Editing a minibinder against a protein adenylyltransferase

The target is a protein adenylyltransferase from Methanobacteriaceae.

Target sequence: MQVLDLIKEHEQEIKDKYSVTKIGVFGSYARGEEKESSDVDVLVEFDEATYHNFIELIFFLEKLLDKKVDLVTTTGLSPYMKPTVEKEVLWCE

Starting binder sequence: RRFSEEARRRIIEFAKFQLRNLGGNGLTPESVEEDLAELRRHAGSEDPEVLRIQRELAEAFRRSPAEYRAALERLLRELQ

All structures and outcomes here are computed predictions, and none has been measured in an experiment.

Trial 1 changes F to V at position 17, in the first helix of the starting binder, which has no reliable placement on the target. Where does the variant stand relative to this parent sequence?

Result: Behind it in predicted binding. The variant cannot be placed reliably either, so contacts offer no explanation.

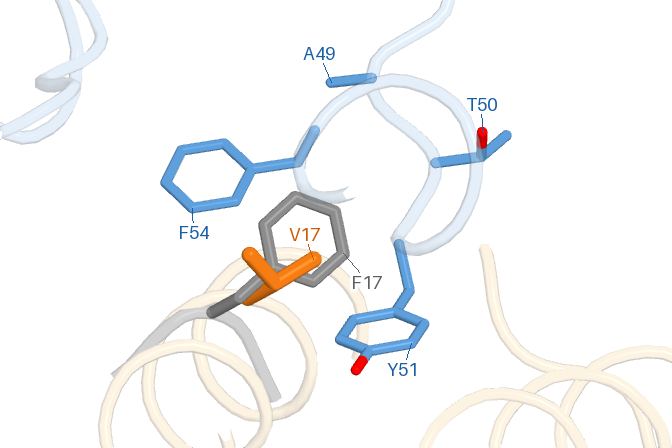
F to V at position 17, with the old side chain gray, the new one orange, and target A49, T50, Y51 and F54 blue. Throughout, dashed lines are the polar contacts of just the one model drawn; the discussion ignores those that don't recur across predictions.

Trial 2 changes E to N at position 38, in the second helix, again with no dependable contacts to start from. Should this edit be avoided?

Result: Yes, predicted binding drops. The placement stays uncertain, leaving the cause unclear.

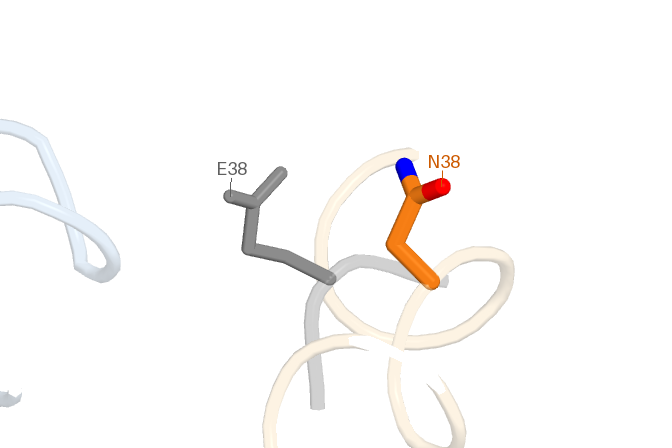
E to N at position 38, with the old binder laid onto the new pose.

Trial 3 changes H to V at position 42, a second-helix site whose contacts are likewise unknown. Is the effect on affinity positive, negative or null?

Result: Positive, as modelled, and the variant becomes the parent sequence. The binder now has a defined position, with V42 against target I55 and F59. A small nonpolar side chain plausibly suits that hydrophobic patch in this arrangement.

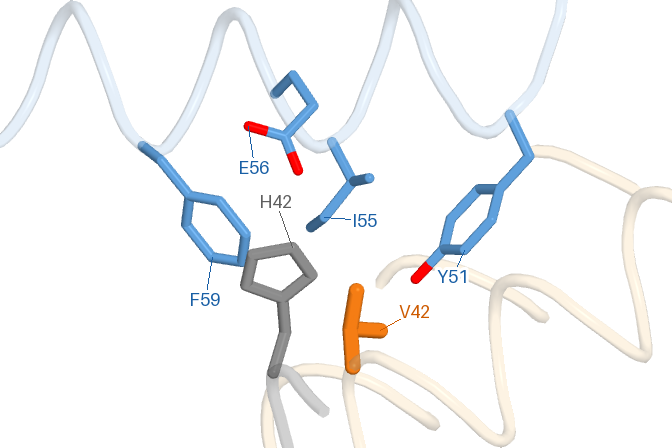
H to V at position 42, with target Y51, I55, E56 and F59.

Trial 4 changes V to R at position 42, replacing the side chain resting on target I55 and F59. Is this favourable for binding?

Result: No, it is predicted to be unfavourable. The placement becomes uncertain again, perhaps because long, charged arginine fits the patch poorly.

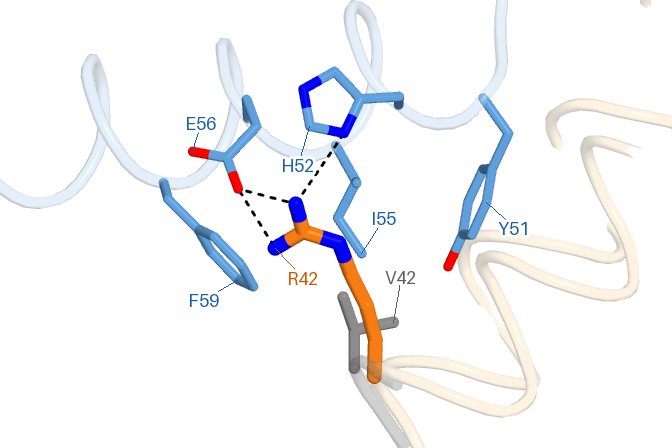
V to R at position 42, with target Y51, H52, I55, E56 and F59.

Trial 5 changes D to L at position 35, in the second helix. The aspartate lies against target Y51 and hydrogen-bonds to its backbone. Does the edit damage the interface?

Result: Yes, predicted binding suffers greatly, and no dependable placement remains. Leucine's side chain cannot form that hydrogen bond, a likely reason.

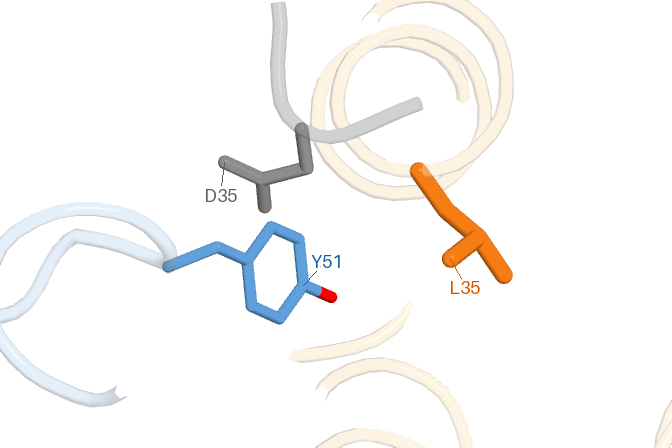
D to L at position 35, with target Y51.

Trial 6 changes F to L at position 14 and F to H at position 17. Both first-helix rings touch target Y51, and binder F17 also meets target T50 and F54. Where does this variant stand?

Result: Far behind the parent sequence in the prediction, with no settled placement. Lost aromatic packing is a plausible cause, though neither edit can be blamed alone.

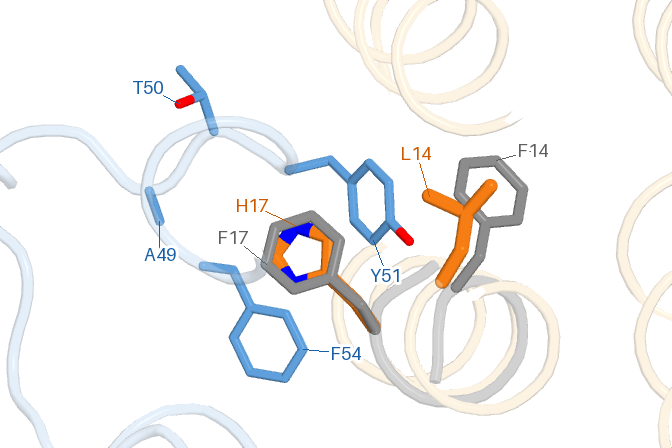
F to L at position 14 and F to H at position 17, laid onto the earlier pose, with target A49, T50, Y51 and F54.

Trial 7 changes D to Y at position 35, replacing the aspartate bonded to the backbone of target Y51. Should this edit be avoided?

Result: Yes, modelled binding drops and the placement becomes unreliable. Tyrosine can hydrogen-bond, but is probably too bulky to reproduce aspartate's geometry.

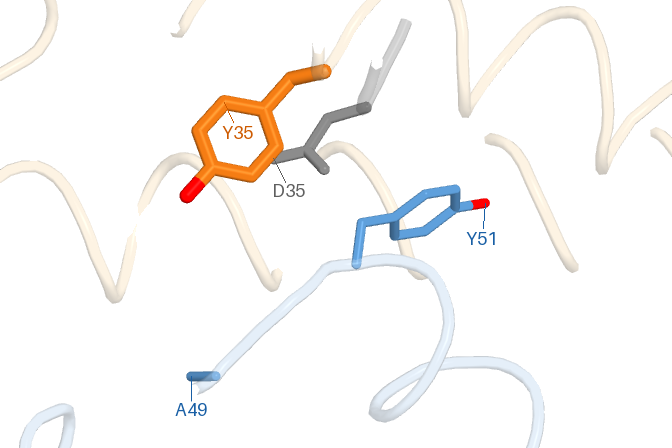
D to Y at position 35, with target A49 and Y51.

Trial 8 changes G to E at position 23, where the first-helix glycine makes no consistent target contact. What is the effect on affinity?

Result: Strongly positive in the prediction, and the edit is kept. Binder E23 only grazes target S78, but contacts shift elsewhere. Binder R9 and E13 now meet target F59 and I55, respectively, binder R10 replaces R41 in a salt bridge to target E56, and binder V42 leaves target F59. Replacing flexible glycine may steady the helix and change how it sits.

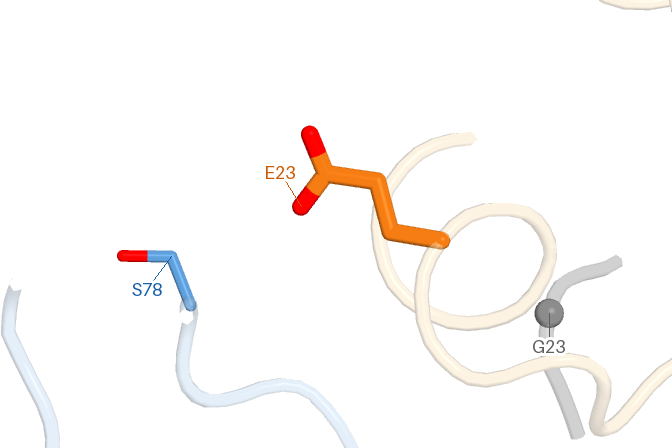
G to E at position 23, with target S78.

Trial 9 changes N to E at position 21, where the first-helix asparagine just brushes target T73 and T75. Is this a favourable change?

Result: Yes, favourable for predicted binding, and it is carried forward. Binder E21 hydrogen-bonds to both threonines and the backbone of target G76, and rests against target T75. Its longer reach probably brings a good hydrogen-bond acceptor to these donors.

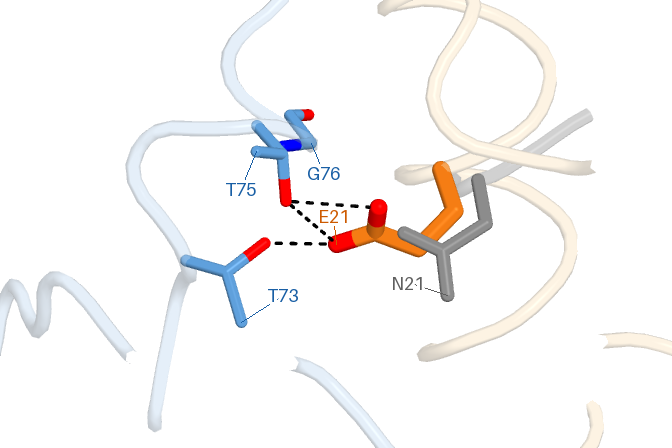
N to E at position 21, with target T73, T75 and G76.

Trial 10 changes D to Q at position 35, where aspartate still touches target Y51 and bonds to its backbone. Does this damage the interface?

Result: Yes, binding is expected to suffer. Binder Q35 still touches target Y51 but bonds to the backbone of A49 instead. Binder E38 trades its earlier contacts with target H52 for backbone bonds to Y51 and H52, and binder V42 meets target Y51. With three substitutes faring worse, aspartate's short reach and charge seem well matched here.

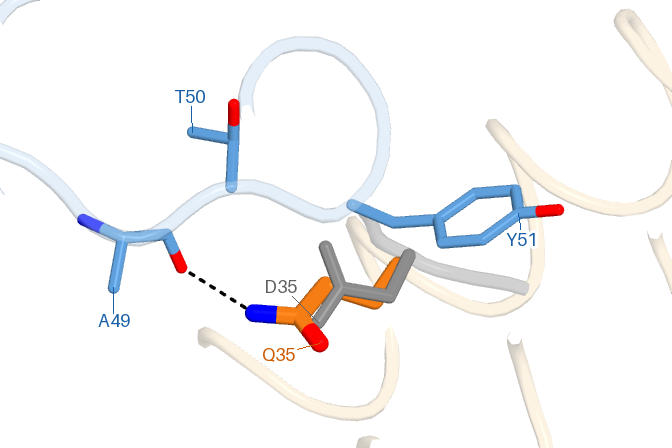
D to Q at position 35, with target A49, T50 and Y51.

Trial 11 changes L to V at position 39, where the second-helix leucine leans on target Y51. Where does the variant stand?

Result: Level with the parent sequence in predicted binding, so leucine stays. Valine keeps the contact, suggesting that either nonpolar side chain serves.

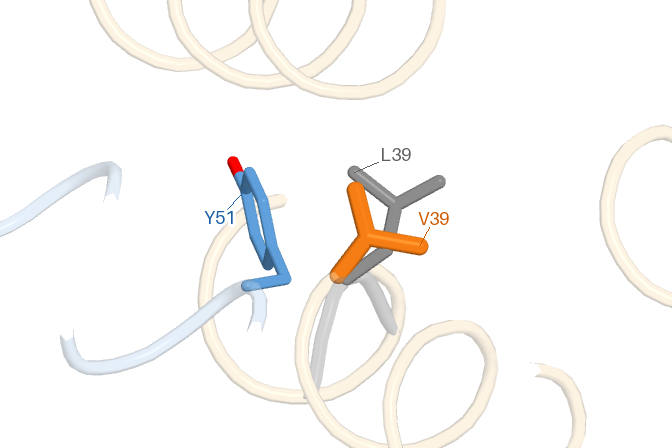
L to V at position 39, with target Y51.

Trial 12 changes E to Y at position 23, where glutamate now skims target S78 and P79. Should this edit be avoided?

Result: Not necessarily; it is predicted to be neutral, and is not kept. Tyrosine sits more fully against both residues without benefit, which fits the idea that replacing glycine matters more than contact here.

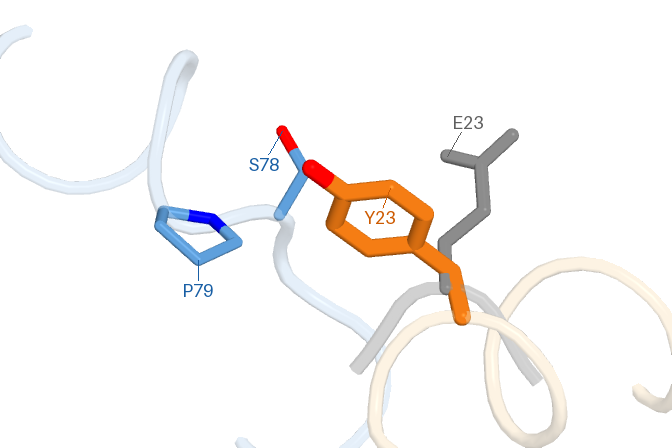
E to Y at position 23, with target S78 and P79.

Trial 13 changes E to L at position 21, where glutamate bonds to target T73, T75 and G76. Is the effect on affinity positive, negative or null?

Result: Negative, as computed. Leucine only brushes target A49, and losing the hydrogen bonds probably explains the decline.

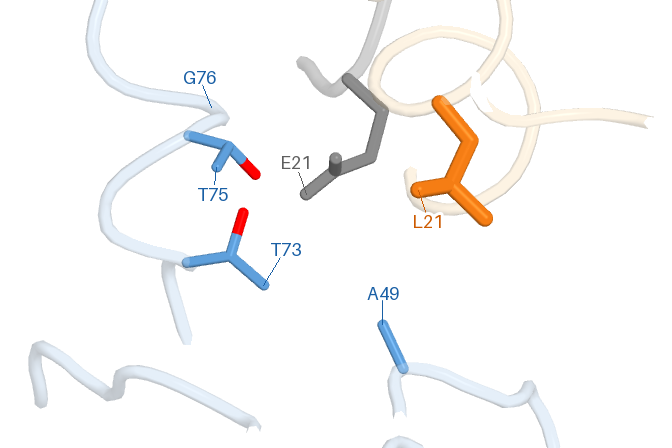
E to L at position 21, with target A49, T73, T75 and G76.

Trial 14 changes E to Q at position 21, starting from those same bonds. Is this favourable for binding?

Result: No, the prediction is unfavourable. Glutamine still bonds to both threonines, but loses the backbone bond to target G76 and the close fit against target T75. The full network seems to need a carboxylate.

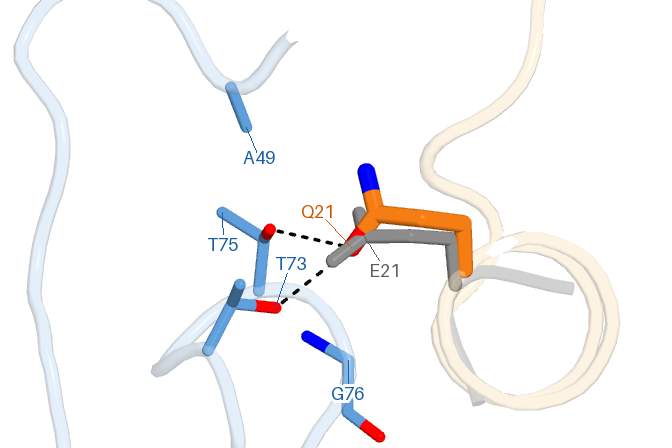
E to Q at position 21, with target A49, T73, T75 and G76.

Trial 15 changes E to R at position 34 and V to H at position 42, both in the second helix. Binder E34 lies near the like-charged target E48, while binder V42 now only grazes target Y51. Does the pair damage the interface?

Result: No, predicted binding benefits, and both edits are kept. Binder R34 forms a salt bridge with target E48 and touches T50. Binder H42 fits against target Y51, I55 and E56 and hydrogen-bonds to H52. Binder E38 swaps its bond to target H52 for backbone bonds to Y51 and H52. Turning repulsion into attraction may help, and histidine may suit the shifted interface better than it suits the starting design, but the contributions cannot be separated.

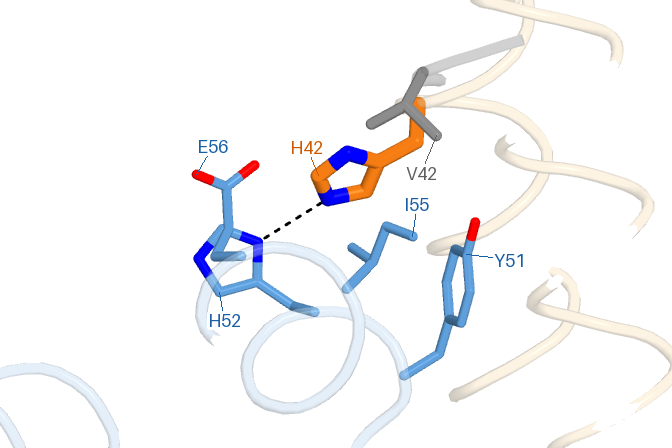
V to H at position 42, with target Y51, H52, I55 and E56.

Trial 16 changes A to N at position 37, in the second helix, and E to D at position 46, in a loop. Neither old residue consistently touches the target. Where does the variant stand?

Result: Level with the parent sequence, as modelled, and neither edit is kept. The new residues also lack lasting contacts, probably why little changes.

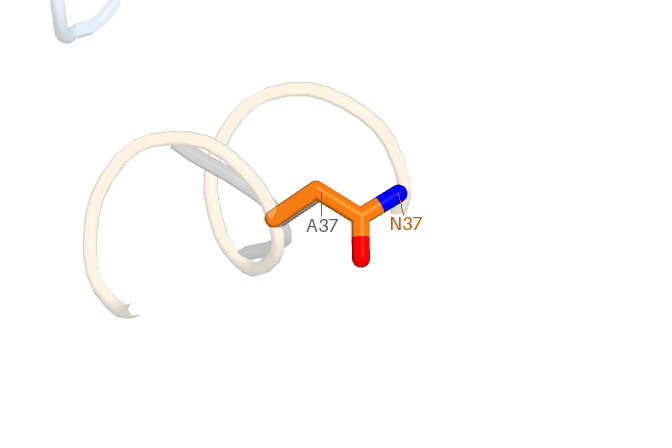
A to N at position 37, with no target residue near enough to draw.

Trial 17 changes I to W at position 11, where the first-helix isoleucine lightly touches target Y51. Should this edit be avoided?

Result: Yes, predicted binding drops sharply. Tryptophan makes no lasting target contact, binder R10 leaves target I55, and binder E38 exchanges its backbone bonds for its earlier bond to target H52. The large ring may disturb packing between the binder's own helices.

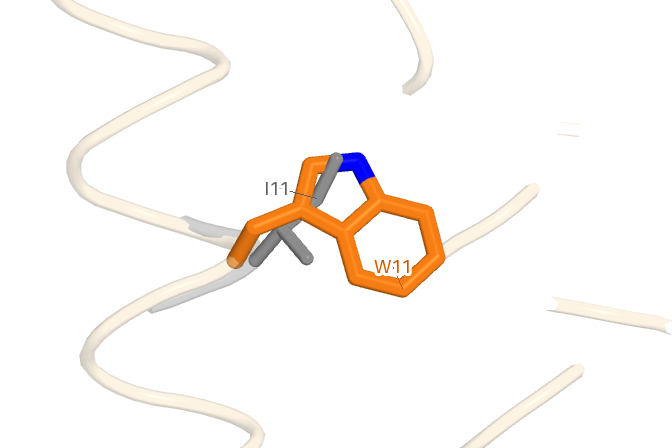
I to W at position 11, with no target residue near enough to draw.

The best design comes from trial 15, with a confidently modelled interface and far better predicted binding than the start. It carries N to E at position 21, G to E at position 23 and E to R at position 34, while position 42 is back to histidine.

Final binder sequence: RRFSEEARRRIIEFAKFQLRELEGNGLTPESVERDLAELRRHAGSEDPEVLRIQRELAEAFRRSPAEYRAALERLLRELQ

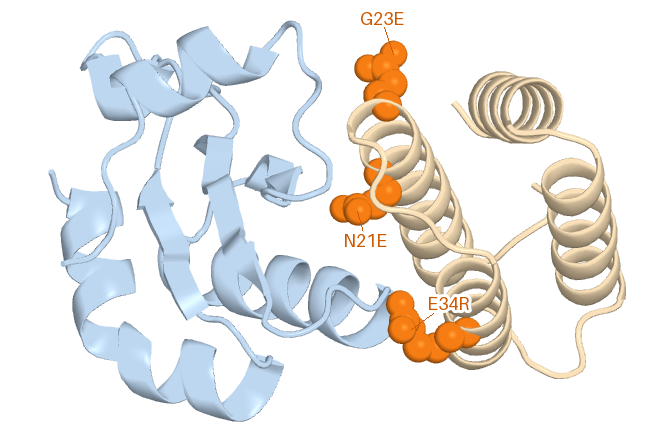
The final complex, with the target pale blue, the binder pale orange, and side chains that differ from the start as orange spheres.

The predictions favor a binder that surrounds target Y51, with aromatic rings at positions 14 and 17, leucine or valine at 39, and aspartate at 35 and glutamate at 38 bonding to the target backbone. They favor glutamate at 21 for target T73, T75 and G76, and a residue such as glutamate or tyrosine over glycine at 23. In the best design, binder R9, R10, R20 and R34 pair with target E62, E56, D70 and E48, respectively. Position 42 depends on its setting, with valine preferred in the starting design and histidine fitting alongside binder R34.

The predictions argue against replacing binder D35 or E21, even with glutamine, and against giving up the phenylalanine pair. They also disfavor asparagine at 38, arginine at 42 and bulky tryptophan at 11.